Tuning a nanobody against a LexA family protein, one variant at a time

Our target is a LexA family protein from Gammaproteobacteria, possibly just one domain of it: MRNPHLLAPPPKEPPSPILALPVVSCGFPSPAEEFSEPQPSLDSIAIQRPAATYLLRAGGDSMIGAGIYPDDVLVVDRSLTAKHYDIVIAVVDGEMTCKRLLIEGSTVVLHSENPAYPDIRLKSGSELSIWGVCAFNLHCLTRLSRR
The starting binder is a nanobody, a single antibody domain of 126 residues: QVQLQESGGGLVQAGGSLRLSCAASERIFRIGTMGWFRQGPGKEREFAAAILVQIDITYYADSVKGRFTISRDNDKNTVYLQMNSLKPDDTAVYYCAASRYLLLQTPYDPSKYTYWGQGTQVTVSS

Backbone model:
């Protein structure tokens, strides 16, 4: 949230519409209200750069501690520079994997968000690239014969 | 196949500045590492600078640290080498190089770079 008391240049990108959505309490209940405003599309929320955005299906459970479950749809942006703590799609020796990127100096660790899985530490000669940065995941909460 | 084209070389007086450019045929964030190497007259090729373009980590040879700055422009598939406070010892052919991988421990090693430009001459007169 930008500070409303500061004079700043106009943003180069429009503000995310997620900040304008109504809030529903997930902890203590809050008063019920009718929602009268039109709702933004899911694309306008999750896809900031469509030409660089790809949808991938999560396999396995190595990232469940980050709320990424098997068969979730990952919204991956290939135009983003990956930063420390980003969840990324990495390619390690030709194999794609979804991990948390940890950067400390020149050291890079691909961390699993599940204690049952070891971190990936790169050996001398290993080939690493970052395919894209995960911006959102879509986790279906209904019973889904329709998947 | 990645193709690299350098530009921006030339003749400059000692203490001056030049900006080299390296345009890549692929988007540079799909390339893991971009580097600059240089070869002076009668000398071996030596590392100058590199950037891990997917995570924005930069490396510099001790001889250029503080004077050279490597940067990138995602929108134009271009990496830049800003060279300030140039010295006659900086006279060399400067080569742009690239790898698809993040060269975390070996950015200085030219054998780790698969793609090379043809080079651009930089001459620094006293």
């Amino acid at each position: 949230m930008r500070n409303p008391h500061l004079l700043a240049p106009p943003p180069k990108e429009p503000p995310s519409p997620i900040l304008a959505l109504p809030v529903v309490s997930c902890g203590f209940p809050s008063p019920a209200e009718e929602f009268s405003e039109p709702q933004p599309s899911l694309d306008s929320i999750a896809i900031q750069r469509p030409a660089a955005t790809y949808l991938l299906r999560a396999g396995g459970d190595s990232m469940i501690g980050a709320g990424i479950y098997p068969d979730d749809v990952l919204v991956v942006d290939r135009s983003l520079t990956a930063k420390h703590y980003d969840i990324v799609i990495a390619v390690v020796d030709g194999e794609m994997t979804c991990k948390r990127l940890l950067i400390e100096g020149s050291t890079v660790v691909l961390h699993s968000e599940n204690p049952a899985y070891p971190d990936i530490r790169l050996k001398s000669g290993s080939e690493l690239s970052i395919w894209g940065v995960c911006a959102f995941n879509l986790h279906c909460l209904t019973r889904l014969s329709r998947r | 196949q990645v193709q690299l084209q350098e530009s921006g070389g030339g003749l400059v007086q000692a203490g001056g500045s030049l900006r080299l450019s390296c345009a890549a045929s692929e988007r540079i964030f799909r390339i893991g590492t971009m580097g600059w190497f240089r070869q002076g007259p009668g000398k071996e090729r030596e590392f100058a600078a590199a950037i891990l373009v997917q995570i924005d980590i930069t490396y510099y040879a001790d001889s250029v640290k503080g004077r050279f700055t490597i940067s990138r422009d995602n929108d134009k598939n271009t990496v830049y080498l800003q060279m300030n406070s140039l010295k006659p010892d900086d006279t060399a052919v400067y080569y742009c190089a690239a790898s698809r991988y993040l060269l975390l421990q070996t950015p200085y090693d030219p054998s780790k770079y698969t793609y090379w430009g043809q080079g651009t001459q930089v001459t620094v007169s006293s």

LexA proteins are best known as repressors of bacterial DNA-damage genes. Both chains are numbered sequentially from their first residue, so the nanobody's numbers do not follow an antibody scheme. Everything here, structures and binding effects alike, is computed; the effects are plausible, but nobody has measured them.

The site on the target combines three surfaces. There is a greasy patch on strands, with L101, I103, V108, L128 and I130. There is a loop running R78, S79, T81, A82, rich in polar groups and carrying one positive charge. And there is a small helical corner at A51 and A52, with the acidic E127 on the far side.

The nanobody meets this with three loops. In CDR1, F29 rests against the target's R78 and S79, and R30 sits near R78. In CDR2, Q54 pairs backbone to backbone with A82, its side chain hydrogen-bonds to the backbone of I130, and I55 lies against A82 and I103. In CDR3, Y101 hydrogen-bonds to E127, L102 pairs backbone to backbone with L128, and L104 meets V108. The framework residue R72 adds a hydrogen bond to T81. This design is our first parent. For each variant, try to guess the outcome before I give it.

The first variant joins two substitutions, R30F + D56T. In the parent, R30 is a positive charge close to the target's positive R78, and D56 in CDR2 lies against T81. Computed binding stays about level, so the parent is unchanged. F30 now rests on R78, while T56 has only slight contact with T81. Perhaps relief from the like charges is offset by the weaker contact at 56, but the pair cannot tell us.

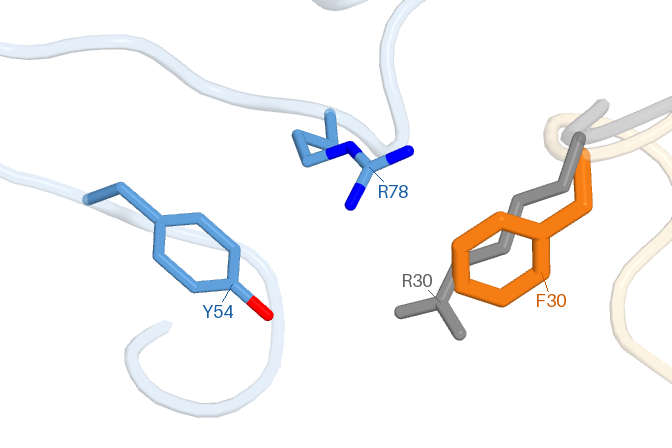
R30F, with the old side chain in gray, the new one in orange and the target's Y54 and R78 in blue. Throughout, dashed lines are the polar contacts of just the one model drawn; only those that persist from model to model count as bonds in the text.

Next comes L104K, in CDR3. The parent's L104 lies against V108, in the greasy part of the target. Computed binding goes down, and by a lot; the parent stays. The model cannot settle where K104 goes. A likely reason is that a charged side chain is a poor match for a nonpolar patch.

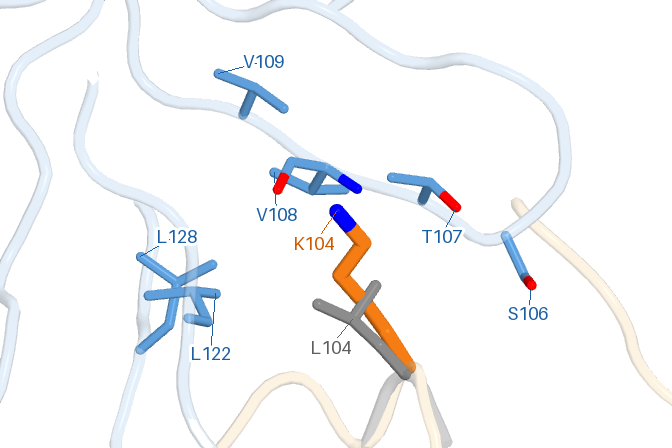
L104K laid onto the earlier design's pose, with the target's S106, T107, V108, V109, L122 and L128.

The third variant changes two neighbors in CDR2, Q54V + I55W. Q54 holds the backbone pairing with A82 and the side-chain hydrogen bond to I130's backbone; I55 sits beside it against A82 and I103. The predicted effect is strongly negative, and the parent is kept. Neither new side chain finds a dependable position. Valine cannot make glutamine's side-chain hydrogen bond, and tryptophan is far bulkier than isoleucine, so either change could be to blame.

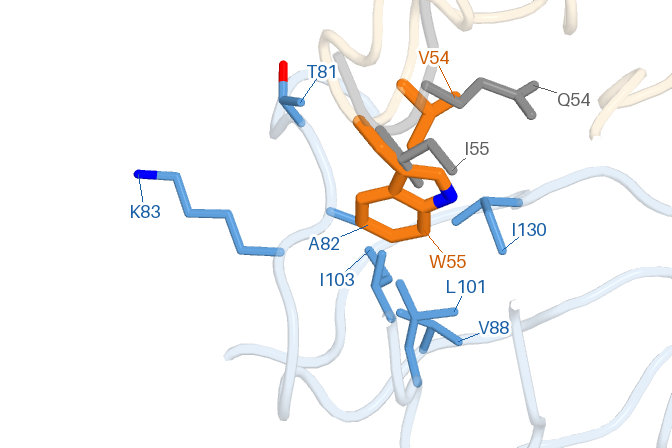
Q54V and I55W laid onto the earlier design's pose, with the target's T81, A82, K83, V88, L101, I103 and I130.

Now back to CDR1 for a single substitution, R30N. The old residue is the arginine that faces R78 with the same charge. Here the predicted effect is positive, a plain gain, and R30N becomes the new parent. N30 now hydrogen-bonds to R78. The simplest inference is that a neutral polar side chain suits a positively charged neighbor better than a second positive charge does.

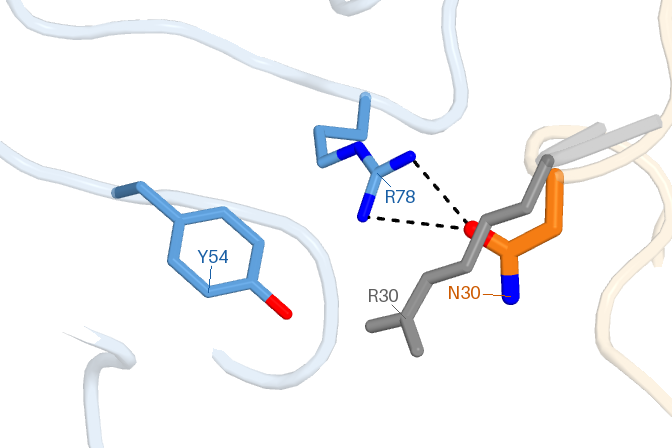
R30N, with the target's Y54 and R78.

From that parent, the next variant is N30G + Y101W. N30 has its new hydrogen bond to R78, and Y101 in CDR3 hydrogen-bonds to E127 while also touching L128. Computed binding hardly moves, and the parent stands. G30 keeps only a faint contact with R78. W101 retains the bond to E127 and reaches S129 as well, and Q54 picks up a hydrogen bond to S129, while L102 loses its contact there. Gains and losses may cancel, though with two changes at once that is only a guess.

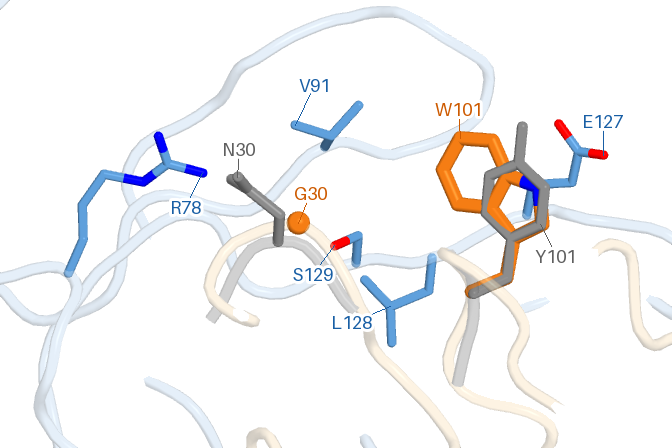
N30G and Y101W, with the target's R78, V91, E127, L128 and S129.

The following variant is a quiet-looking one, I55M. In this parent I55 rests on I103, and methionine is also nonpolar and of similar size. Computed binding nonetheless drops sharply, so the parent remains R30N. The model gives M55 no reliable placement. Greasiness alone does not seem to be enough here; side-chain shape may count too, since methionine is longer and unbranched.

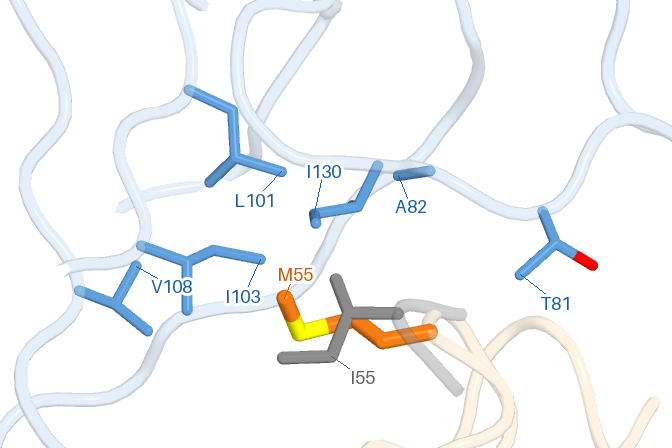
I55M, with the target's T81, A82, L101, I103, V108 and I130.

Then two substitutions come together, F29S + V53T. F29 lies across A52, R78 and S79 of the target, and V53, at the start of the CDR2 contact region, only grazes T81. Computed binding goes up, again plainly, and this variant becomes the parent. S29's side chain hydrogen-bonds to the backbone of R78 and still touches S79, and T53 gains a hydrogen bond from its own backbone to T81. Nearby, R27 now rests on A52 and S79, and I57 on I103, though N30 gives up its bond to R78. Small polar residues seem to suit this polar loop, but the two changes were never separated, so neither can claim the gain.

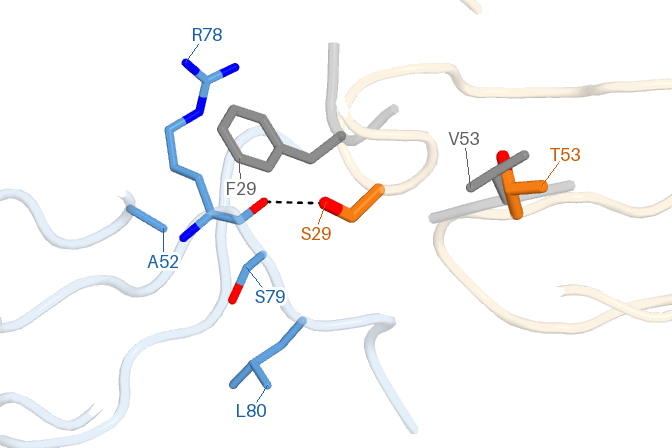
F29S and V53T, with the target's A52, R78, S79 and L80.

With that parent in hand, we return to position 55, in I55L + Y101V. I55 still rests on I103, and Y101 still bonds to E127. The predicted effect is negative, and large; the parent holds. L55 makes only loose contact with its greasy surroundings, V101 touches E127 without a hydrogen bond, and R27 and T53 both lose their hydrogen bonds. Valine has no polar group in its side chain to replace tyrosine's, but how the damage divides between the two positions is unknown.

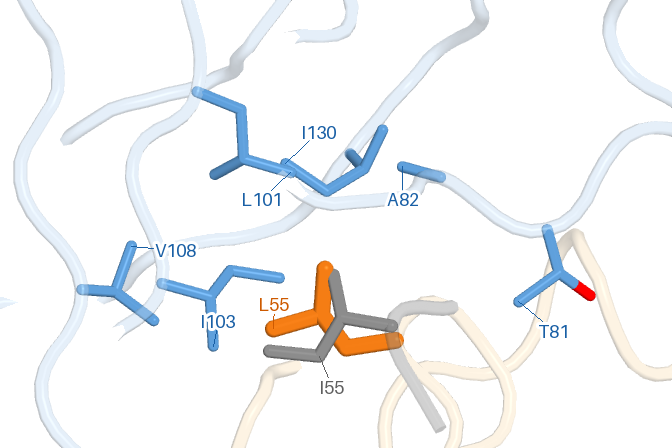
I55L, with the target's T81, A82, L101, I103, V108 and I130.

The next variant is N30R, which puts back the starting residue in the improved background. N30 now makes only light contact with R78 and W131. Computed binding falls a long way, and the parent keeps its asparagine. R30 gains a hydrogen bond to the target's Y54, yet it again sits against R78 with like charge, and R27 loses its contacts with A51, A52 and S79. Repulsion between the two arginines is a reasonable explanation, and the new hydrogen bond evidently does not make up for it in the prediction.

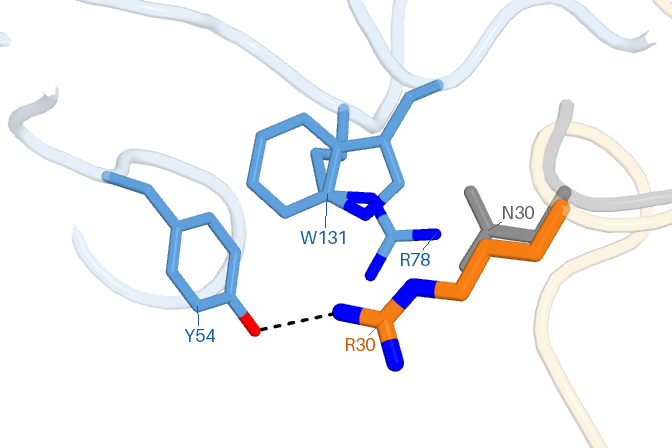
N30R, with the target's Y54, R78 and W131.

Another pair follows, I55T + R100S. I55 has its nonpolar contact with I103, while R100, at the start of the CDR3 contact region, only brushes S129. Computed binding is much reduced, and the parent carries on. Neither new side chain is placed with confidence. Threonine is close to isoleucine in shape but smaller and more polar, which may suit the greasy surroundings less well; the share owed to R100S stays open.

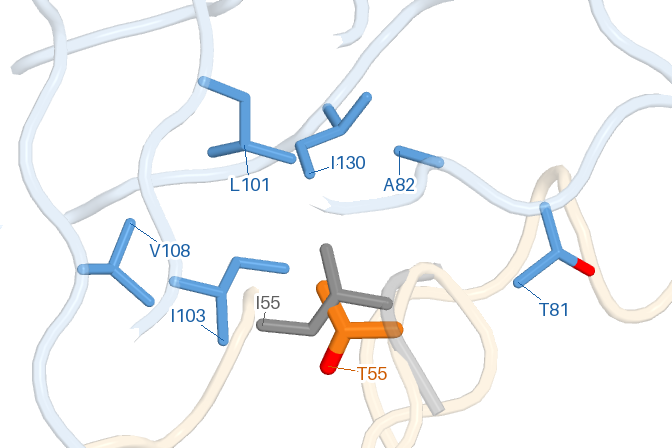
I55T, with the target's T81, A82, L101, I103, V108 and I130.

I55M now comes round a second time, in the newer parent. The old contact is the same one, I55 against I103. The predicted effect is once more strongly negative, with the parent retained. Again M55 has no dependable position, so the earlier inference about shape carries over to this background.

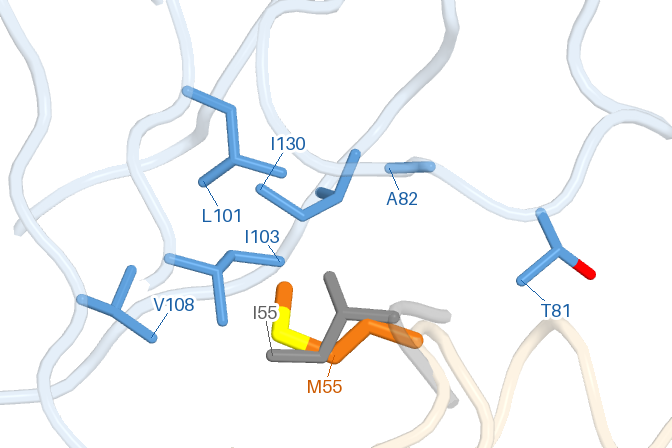
I55M in the newer parent, with the target's T81, A82, L101, I103, V108 and I130.

In CDR1 we come to R27K, which preserves the positive charge. R27's side chain hydrogen-bonds to the backbone of A51 and lies over A52 and S79. Computed binding goes down heavily, and the parent keeps R27. K27 has only a faint contact with A51. N30 regains its bond to R78, but S29, T53 and I57 each lose a contact. Lysine is positive too, so charge by itself does not appear to be what matters; arginine's larger head group, with more ways to hydrogen-bond, may be.

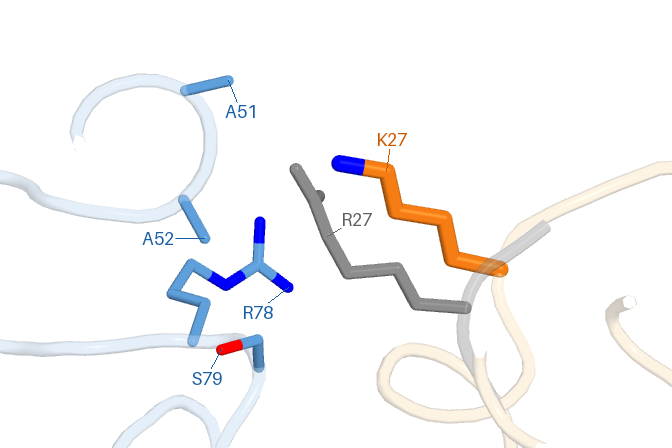
R27K, with the target's A51, A52, R78 and S79.

Over to CDR2 for Q54T. Q54 has its backbone pairing with A82, its side-chain bond to I130's backbone, and contact with I130 itself. The predicted effect is negative by a wide margin, so the parent is untouched. T54 is not placed reliably. Threonine is polar but shorter, and probably cannot reach as glutamine does.

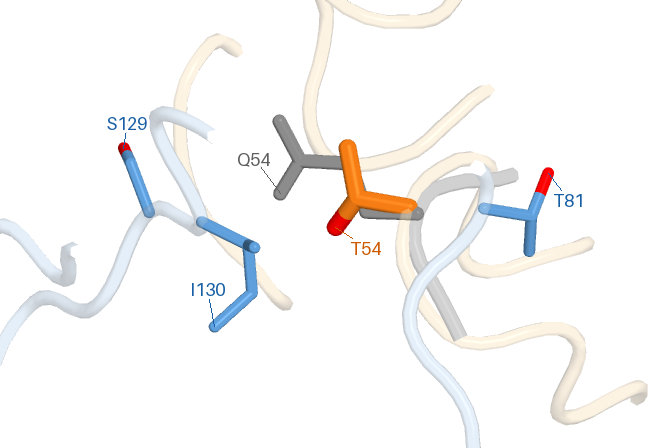
Q54T, with the target's T81, S129 and I130.

Next is D56H + Y59P, also in CDR2. D56 rests on T81, and Y59 has a light contact with S106. Computed binding sinks far below the parent, which remains in place. H56 touches T81 only weakly, and P59 has no lasting contact. R27 and T53 lose their hydrogen bonds to the target, although N30 regains its own to R78. Proline stiffens a backbone, which could disturb this loop, but the pair leaves the cause undecided.

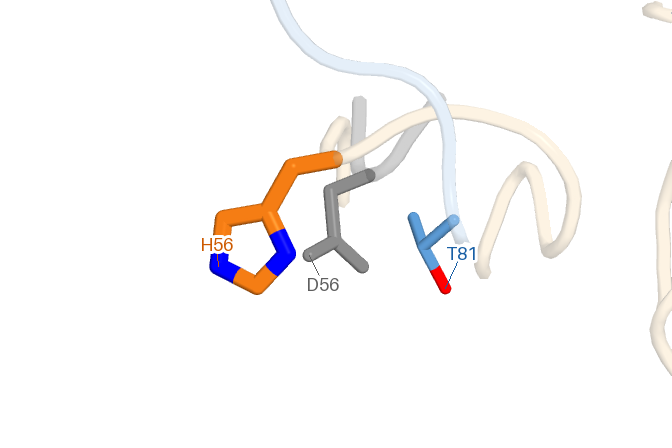
D56H, with the target's T81.

Position 54 returns with Q54W, replacing the same glutamine and its same set of contacts. Computed binding again suffers a large loss, and the parent stays put. W54 has no trustworthy pose. Its bulky aromatic ring is a poor stand-in for a slim, polar side chain.

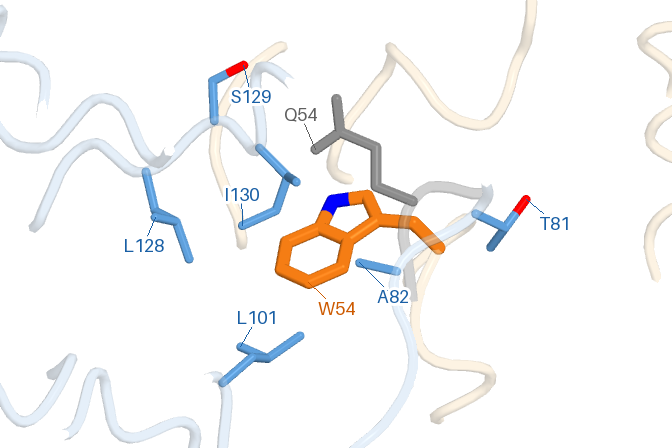
Q54W, with the target's T81, A82, L101, L128, S129 and I130.

The next variant is S29N, one small polar residue for another. S29's side chain bonds to the backbone of R78 and touches S79. The predicted effect is negative, clearly though not drastically, and the parent keeps its serine. N29 bonds to the backbones of S79 and L80 instead, and N30 regains R78. Against that, T53 and the framework residue N74 lose hydrogen bonds, and I57 loses its contact with S106. The larger side chain may shift its neighbors slightly, at a net cost.

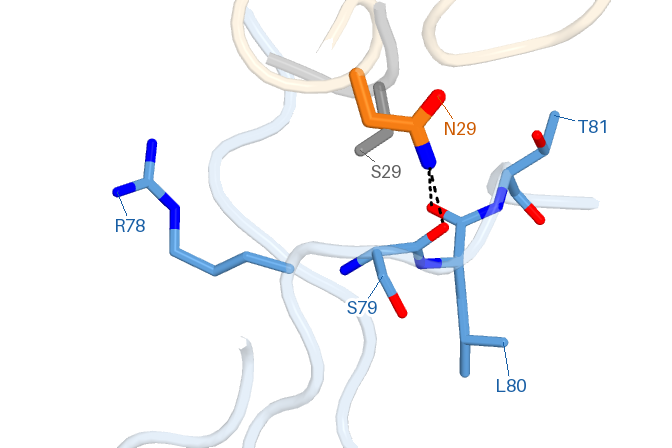
S29N, with the target's R78, S79, L80 and T81.

Then comes R27E + Y59L. R27 holds A51, A52 and S79, as before, and Y59 lightly meets S106. Computed binding goes down by a large amount, and the parent is unchanged. Neither E27 nor L59 keeps a steady contact with the target, and S29, T53 and I57 lose contacts too. Glutamate reverses the charge and cannot replace arginine's hydrogen bond to A51's backbone, a likely part of the loss, though Y59L may contribute.

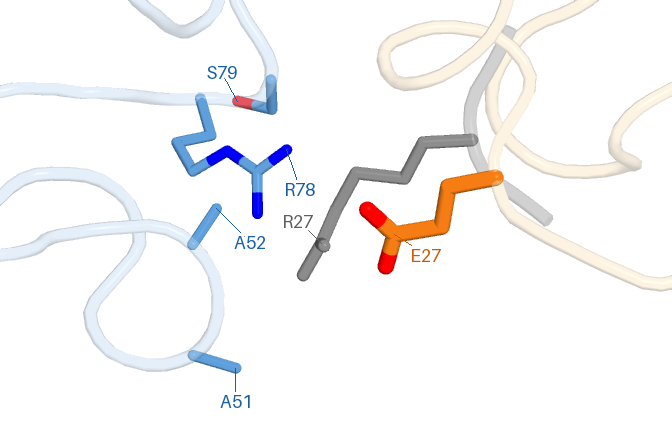
R27E, with the target's A51, A52, R78 and S79.

The last variant is Q54N, the closest relative of glutamine, with the same polar group on a side chain one carbon shorter. The parent's Q54 still bridges A82 and I130. Computed binding drops steeply, and the parent stands. N54 cannot be placed with confidence. Since the chemistry is matched, length is the natural suspect.

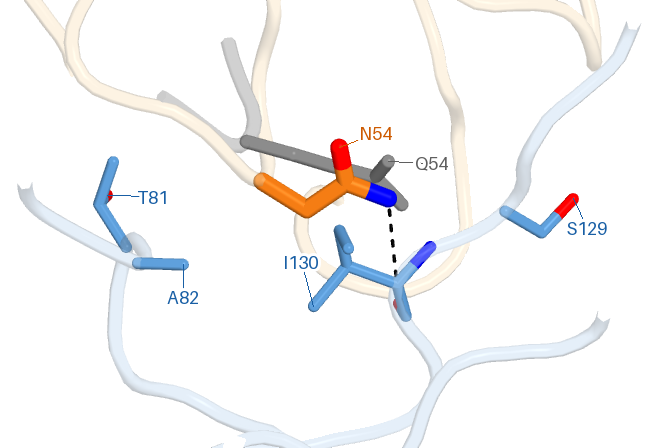
Q54N, with the target's T81, A82, S129 and I130.

So the best design overall is the parent we finish with, the start plus F29S, R30N and V53T: QVQLQESGGGLVQAGGSLRLSCAASERISNIGTMGWFRQGPGKEREFAAAILTQIDITYYADSVKGRFTISRDNDKNTVYLQMNSLKPDDTAVYYCAASRYLLLQTPYDPSKYTYWGQGTQVTVSS

It is predicted to bind far better than the starting nanobody, and the model is moderately confident of its interface.

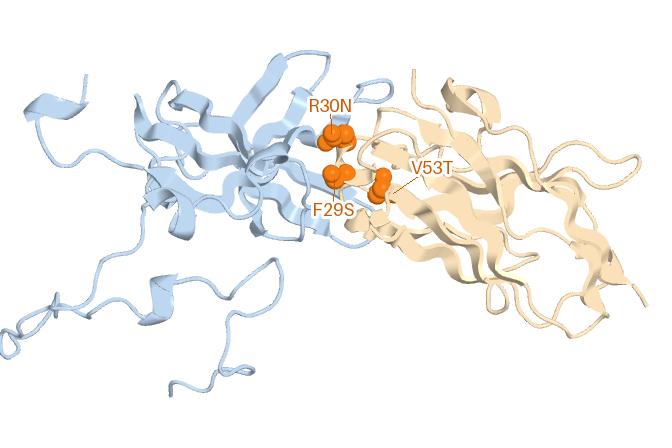
The whole final complex, target in pale blue and binder in pale orange, with the side chains that differ from the start as orange spheres.

What does this target want from a binder? At the center, the predictions favor glutamine at 54: shorter, bulkier and nonpolar replacements all fare badly, though valine was tried only alongside I55W. Beside it, they favor isoleucine at 55, facing I103. Methionine fails there twice on its own, while tryptophan, leucine and threonine fail in company. At 104, a nonpolar side chain suits V108, and lysine is one to avoid.

Around the R78 loop, the predictions favor arginine at 27, which even lysine does not replace. At 30 they favor a small, neutral, polar residue and disfavor a positive charge facing R78. Asparagine's own bond to R78 comes and goes, so that bond is probably not the whole story. Serine at 29 is preferred to asparagine, and serine at 29 with threonine at 53 is preferred to the original pair, with the credit still shared.

Other positions are less certain. Y101 offers a hydrogen bond to E127, and tryptophan can keep it, but its changes never came alone. The same is true of D56 and Y59. For those, the sensible course is to keep the parent's residues until single substitutions say more.